Researcher: How can a helical binder grip a surface that mixes exposed aromatic rings with polar loops and charged side chains? The target is an exonuclease domain-containing protein from Dialister, and the binder is a 92-residue miniprotein.

Target: MNKSDILVLDTETTGFLGDAELLQVSILDGQGQVLMNEYFKPDHTVSWPGAMAVNHITPAMVADKPSIGERKEAISHLLRHARIVVGYNIFFDLKMLRQNGVFVPGRRQLRAIDLMGPFSDRYGKEKNLPLNQYGHYRYQKLITCAGYYGYEGSAWHDSLEDTRATLFCFWKMVEDGTVIL

Starting binder: MSEEEEEEEEEEEEILQEIAEQILEKMLNNYPSMSPEEAEESIKILEKLKEIFENTPTPDYEKVSTVMYELMSVFDALIEQLKQRIKELKKQ

Modeller: All structures and binding outcomes here are computed from modelled interfaces, not measured. Mutated residues are always the binder's, and the partners they touch are the target's.

Researcher: The first candidate has lysine in place of Glu18, which touches Leu17, and alanine in place of Tyr61, which touches Gly117. Is binding unchanged?

Modeller: Yes, predicted binding is about the same, so the starting design stays the current lead. Neither replacement keeps a steady contact, suggesting both original contacts are dispensable.

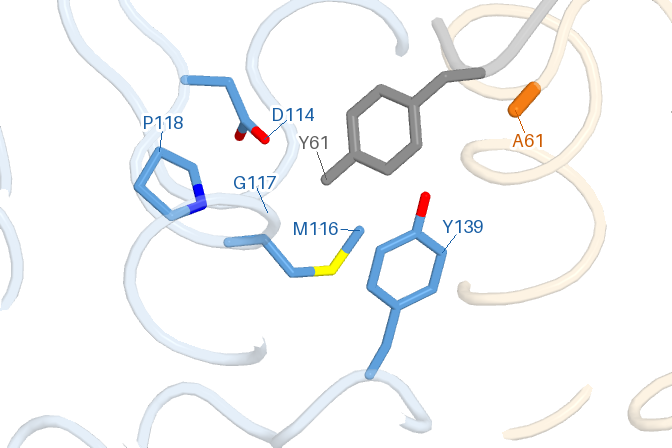
Alanine in place of Tyr61 near target Gly117, with the old side chain gray, the new one orange and target residues blue. These views use one predicted model apiece and draw its polar contacts as dashes; the text goes by what most predictions agree on, which may be fewer bonds.

Researcher: Consider valine in place of Leu71, against Phe16, and glutamate in place of Asp76, salt-bridged to Lys141. Does this raise, lower or preserve binding?

Modeller: It preserves predicted binding. Both contacts survive, probably because each side chain keeps its chemical character. The lead stays.

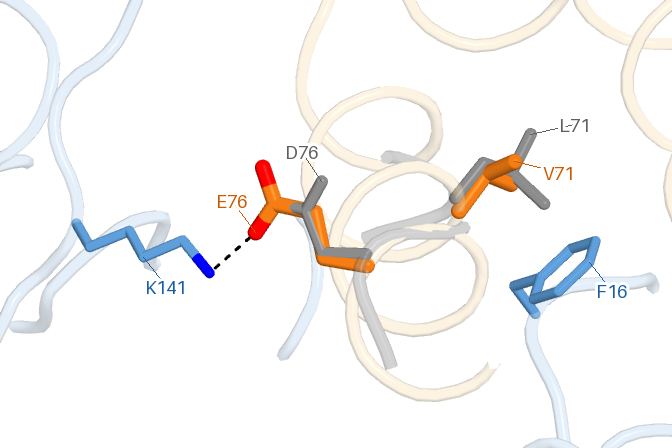
Valine in place of Leu71 and glutamate in place of Asp76, with target Phe16 and Lys141.

Researcher: Asn55 makes a backbone hydrogen bond to Gln133, and Glu62 grazes Phe91. Is glutamine at 55 with valine at 62 an upgrade?

Modeller: No, a predicted downgrade. No reliable binding arrangement emerges, so contacts cannot explain it.

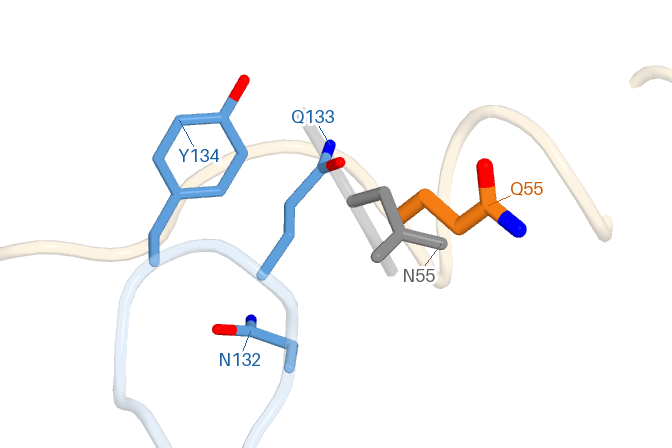
Glutamine in place of Asn55, with target Asn132, Gln133 and Tyr134.

Researcher: Does arginine in place of Glu18, beside Leu17, with glycine in place of Leu71, against Phe16, gain binding?

Modeller: No, it is predicted to lose binding, and its placement is uncertain. Glycine removes a hydrophobic side chain and may loosen the helix, though arginine could contribute.

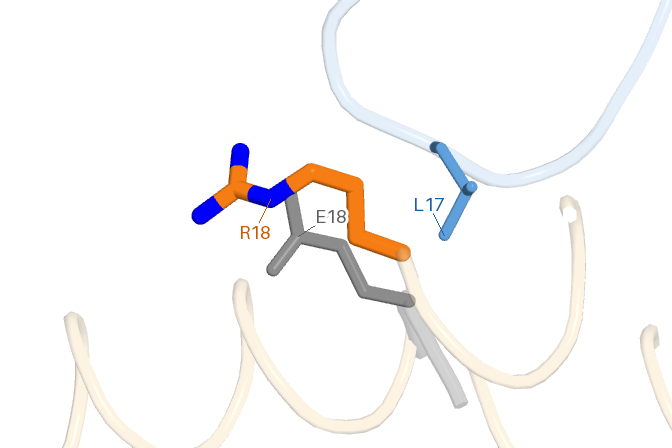
Arginine in place of Glu18, with target Leu17.

Researcher: Pro57 rests against Tyr134, and Thr66's backbone hydrogen-bonds to Asn89. With serine at 57 and alanine at 66, is affinity lost or gained?

Modeller: Predicted affinity rises, making this the current lead. Ser57 hydrogen-bonds to Asn132, while Ala66 keeps its backbone bond and meets Phe92. The binder's Thr58 and Pro59 now reach Tyr139 and His136. The loop may settle better without Pro57, but neither mutation is isolated.

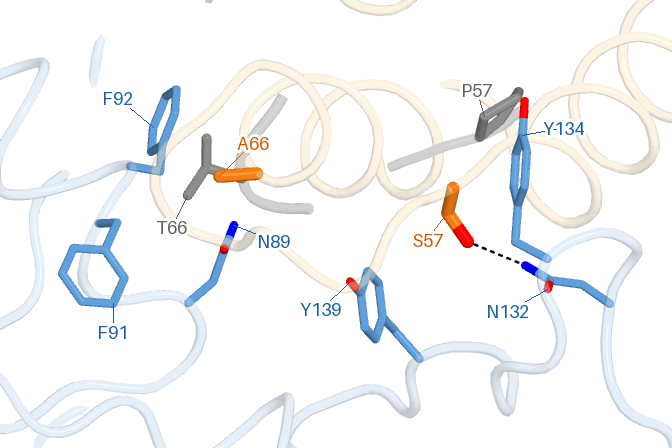
Alanine in place of Thr66 and serine in place of Pro57, with target Asn89, Phe92, Asn132 and Tyr134.

Researcher: Next come serine in place of Glu9, asparagine in place of Gln17, valine in place of Glu62 and leucine in place of Ala77. The first two brush Tyr134 and Leu17 respectively, Glu62 touches Phe91 and salt-bridges Arg107, and Ala77 meets Ala53. Is binding unchanged?

Modeller: No, predicted binding goes down. Leu77 still meets Ala53, but Val62 holds neither partner, and several loop contacts disappear. Both candidates with Val62 fare worse, which casts suspicion on it.

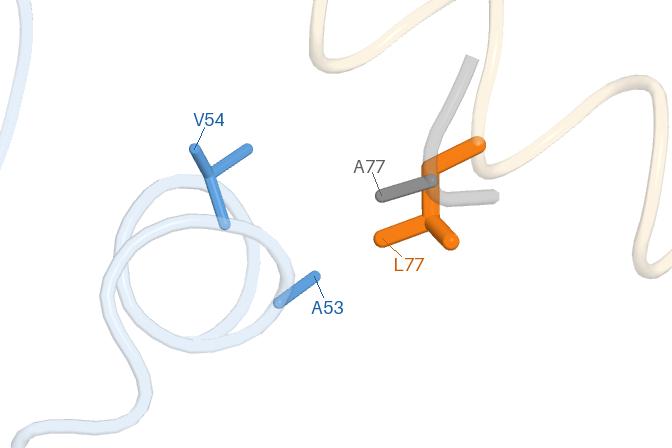
Leucine in place of Ala77, with target Ala53 and Val54.

Researcher: Consider glutamine in place of Glu54, backbone-bonded to Asn132, and phenylalanine in place of Leu71, against Phe16. What happens to binding?

Modeller: It is preserved in the prediction. Gln54 adds a hydrogen bond to Arg138 and Phe71 also reaches Leu17, yet these contacts bring no evident benefit. Neither mutation is kept.

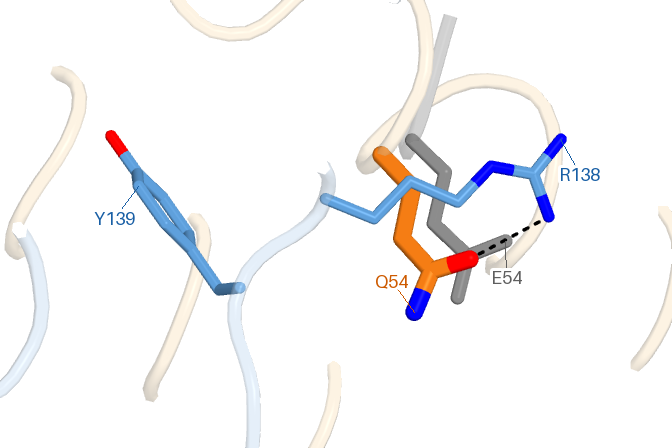
Glutamine in place of Glu54, with target Arg138 and Tyr139.

Researcher: Asn55 skims Asn132 through Tyr134, Ser65 touches Tyr139, Asp76 pairs with Lys141, and Ala77 meets Ala53. Is substituting tyrosine, phenylalanine, alanine and leucine, respectively, an upgrade?

Modeller: No, a large predicted downgrade, with no trustworthy docking. Three bulkier side chains may crowd the interface, and alanine cannot make the salt bridge.

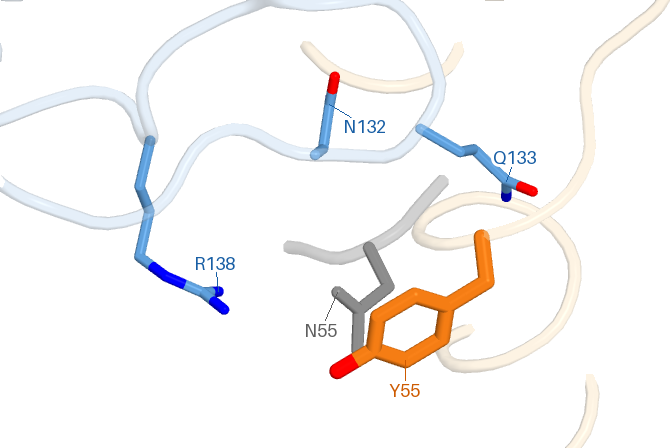
Tyrosine in place of Asn55, with target Asn132, Gln133 and Arg138.

Researcher: Does lysine in place of Glu21, against Leu17, with glycine in place of Ala66, which contacts Asn89 and Phe92, gain binding?

Modeller: No, it is predicted to be neutral, so the lead stands. Lys21 still touches Leu17. Gly66 loses Phe92 but keeps the backbone bond, suggesting the methyl group is optional.

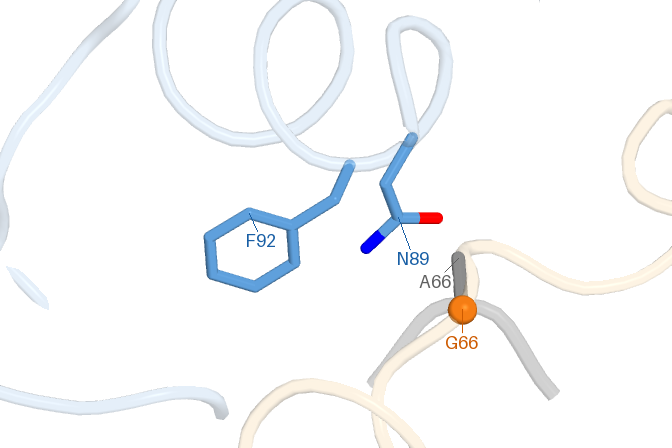
Glycine in place of Ala66, with target Asn89 and Phe92.

Researcher: Now take valine in place of Glu9, phenylalanine in place of Leu28, asparagine in place of Thr56 and phenylalanine in place of Tyr69. Glu9 grazes Tyr134, Leu28 grazes Gly50, Thr56 grazes Gln133 and Tyr134, and Tyr69 lies against Met116 and Tyr139. Is affinity lost or gained?

Modeller: Predicted affinity is gained, and all four enter the current lead. Val9 has no steady partner, Phe28 covers Pro49, Gly50 and Ala53, and Asn56 hydrogen-bonds to Gln133. Phe69 adds Asn89, Gln140 and Lys141. Fuller hydrophobic packing plausibly helps, but the credit cannot be divided.

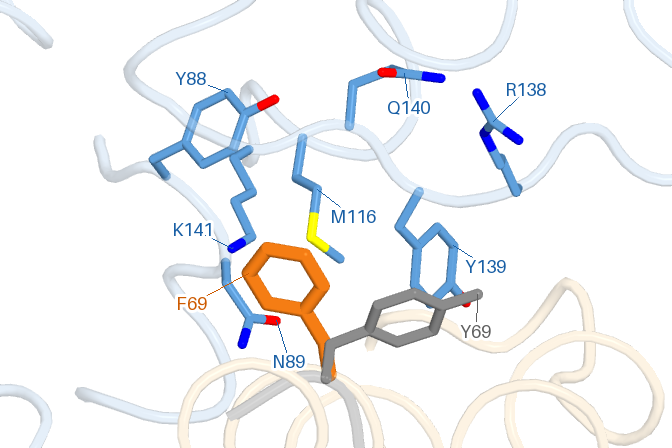
Phenylalanine in place of Tyr69, with target Asn89, Met116, Tyr139, Gln140 and Lys141.

Researcher: Does lysine in place of Ser73, which touches Val54, leave binding unchanged?

Modeller: No, predicted binding goes up, and this mutation alone makes a new lead. Lys73 touches the same valine, so the contacts offer no explanation. Its longer hydrocarbon stem might cover Val54 better.

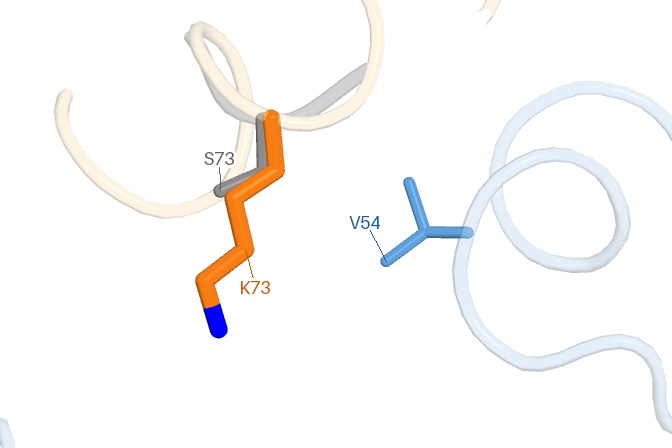
Lysine in place of Ser73, with target Val54.

Researcher: Consider glutamine in place of Glu54, backbone-bonded to Asn132, with methionine in place of Glu70, which lies against Phe16 and Phe92 and hydrogen-bonds to Asn89. Which way does binding move?

Modeller: Down, in the prediction. Met70 keeps both rings but loses the hydrogen bond. Since Gln54 is tolerated in an earlier candidate, that loss is the likelier cause.

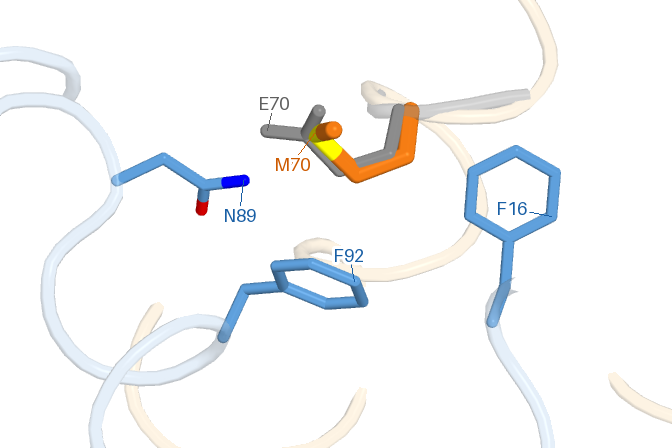
Methionine in place of Glu70, with target Phe16, Asn89 and Phe92.

Researcher: Is alanine in place of Val9, now touching Tyr134, with phenylalanine in place of Val74, against Phe16, Gly50 and Val54, an upgrade?

Modeller: No, a predicted sideways move, and neither is kept. Ala9 retains Tyr134, and Phe74 adds Gly15 and Ala51. Valine may already cover this patch adequately.

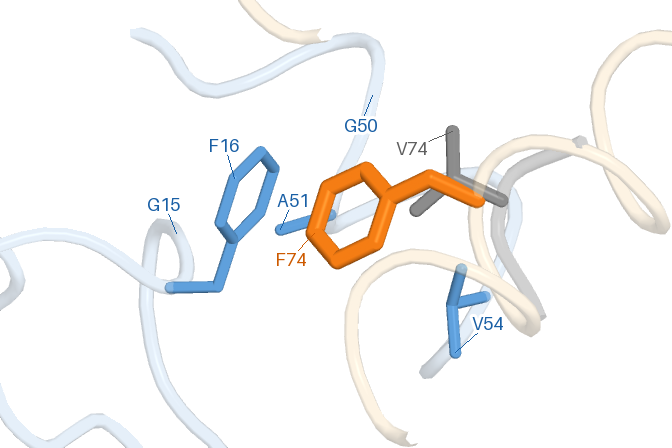
Phenylalanine in place of Val74, with target Gly15, Phe16, Gly50, Ala51 and Val54.

Researcher: Phe28 touches Pro49 and Gly50, Glu54 bonds to Asn132, Glu62 contacts Phe91 and Arg107, and Glu70 contacts Phe16, Phe92 and Asn89. Does substituting leucine, aspartate, methionine and lysine, respectively, gain binding?

Modeller: No, the predicted loss is large. Asp54 keeps its backbone bond, but Leu28 loses Gly50, Met62 loses both partners, and Lys70 loses the Asn89 bond. The missing polar interactions are plausible causes, though none is isolated.

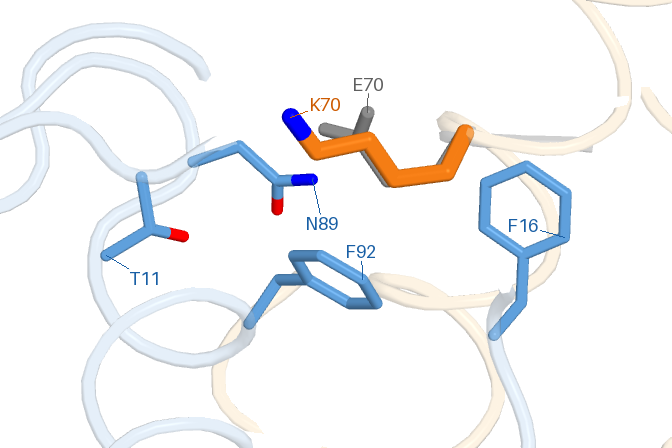
Lysine in place of Glu70, with target Phe16, Asn89 and Phe92.

Researcher: Take glutamine in place of Glu21, against Leu17, and histidine in place of Thr58, which touches Tyr134 and backbone-bonds to Tyr139. Is affinity lost or gained?

Modeller: Gained, by prediction, so both join the current lead. Gln21 keeps Leu17, and His58 keeps Tyr134 but drops the backbone bond. The contacts leave the gain unexplained.

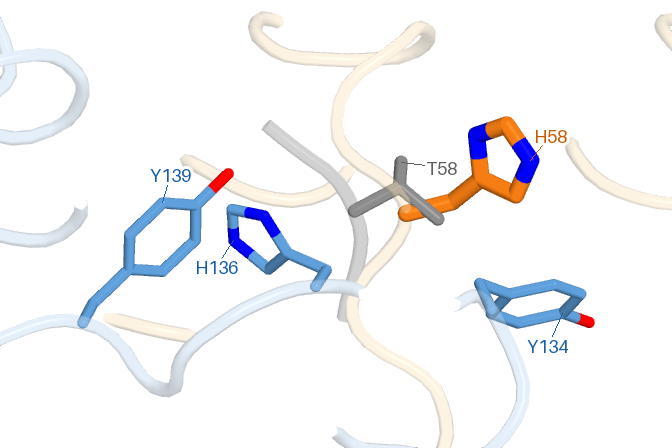
Histidine in place of Thr58, with target Tyr134, His136 and Tyr139.

Researcher: Does threonine in place of Ala66, beside Asn89 and Phe92, with tryptophan in place of Lys73, against Val54, leave binding unchanged?

Modeller: No, predicted binding falls sharply. Thr66 adds Phe91, while Trp73 leaves Val54 for Met116 and Lys141. The binder's Phe28, Ser65 and Val67 each lose a contact, suggesting the added bulk shifts its seating.

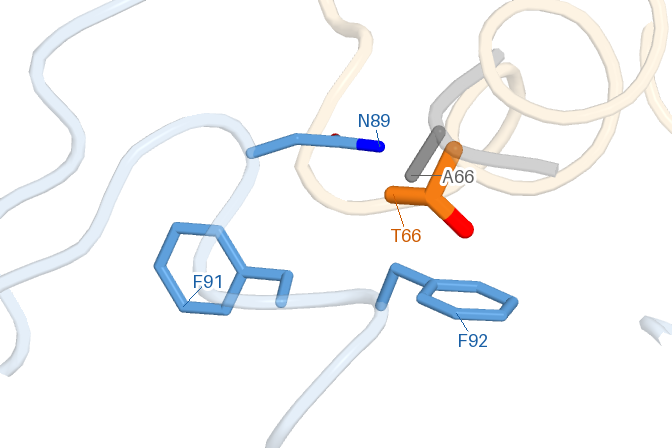
Threonine in place of Ala66, with target Asn89, Phe91 and Phe92.

Researcher: Which design comes out best?

Modeller: The one carrying Val9, Gln21, Phe28, Asn56, Ser57, His58, Ala66, Phe69 and Lys73. It is predicted to bind far better than the start, with a confidently modelled interface.

Final binder: MSEEEEEEVEEEEEILQEIAQQILEKMFNNYPSMSPEEAEESIKILEKLKEIFENNSHPDYEKVSAVMFELMKVFDALIEQLKQRIKELKKQ

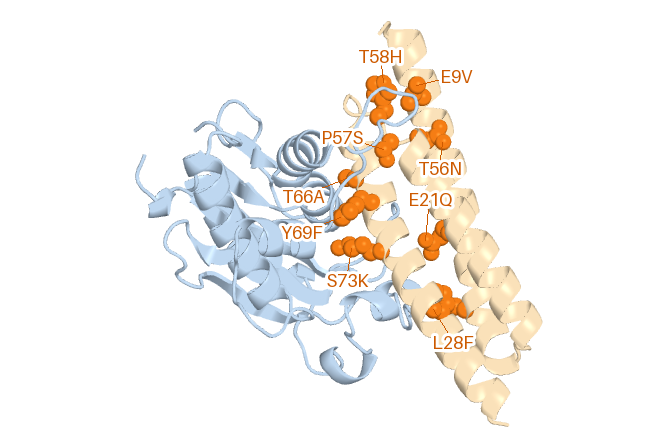
The final complex, with the target pale blue, the binder pale orange and side chains that differ from the start as orange spheres.

Researcher: What does this target want from a binder?

Modeller: The predictions favor a third helix with a small residue at 66, phenylalanine at 69 against the target's Met116 and Tyr139, and lysine at 73 beside its Val54. Glu70 bonds to the target's Asn89, acidic residues suit 62 and 76, and hydrophobic residues at 71 and 74 cover its Phe16. Elsewhere, the binder's Phe28 covers the target's Pro49 patch, while polar residues at 54 to 57 hydrogen-bond to its Asn132 and Gln133.

The predictions discourage replacing the binder's Glu62 or Glu70, putting glycine at 71, or adding bulk at 55, 77, or 66 and 73 together, although all these warnings come from combined mutations.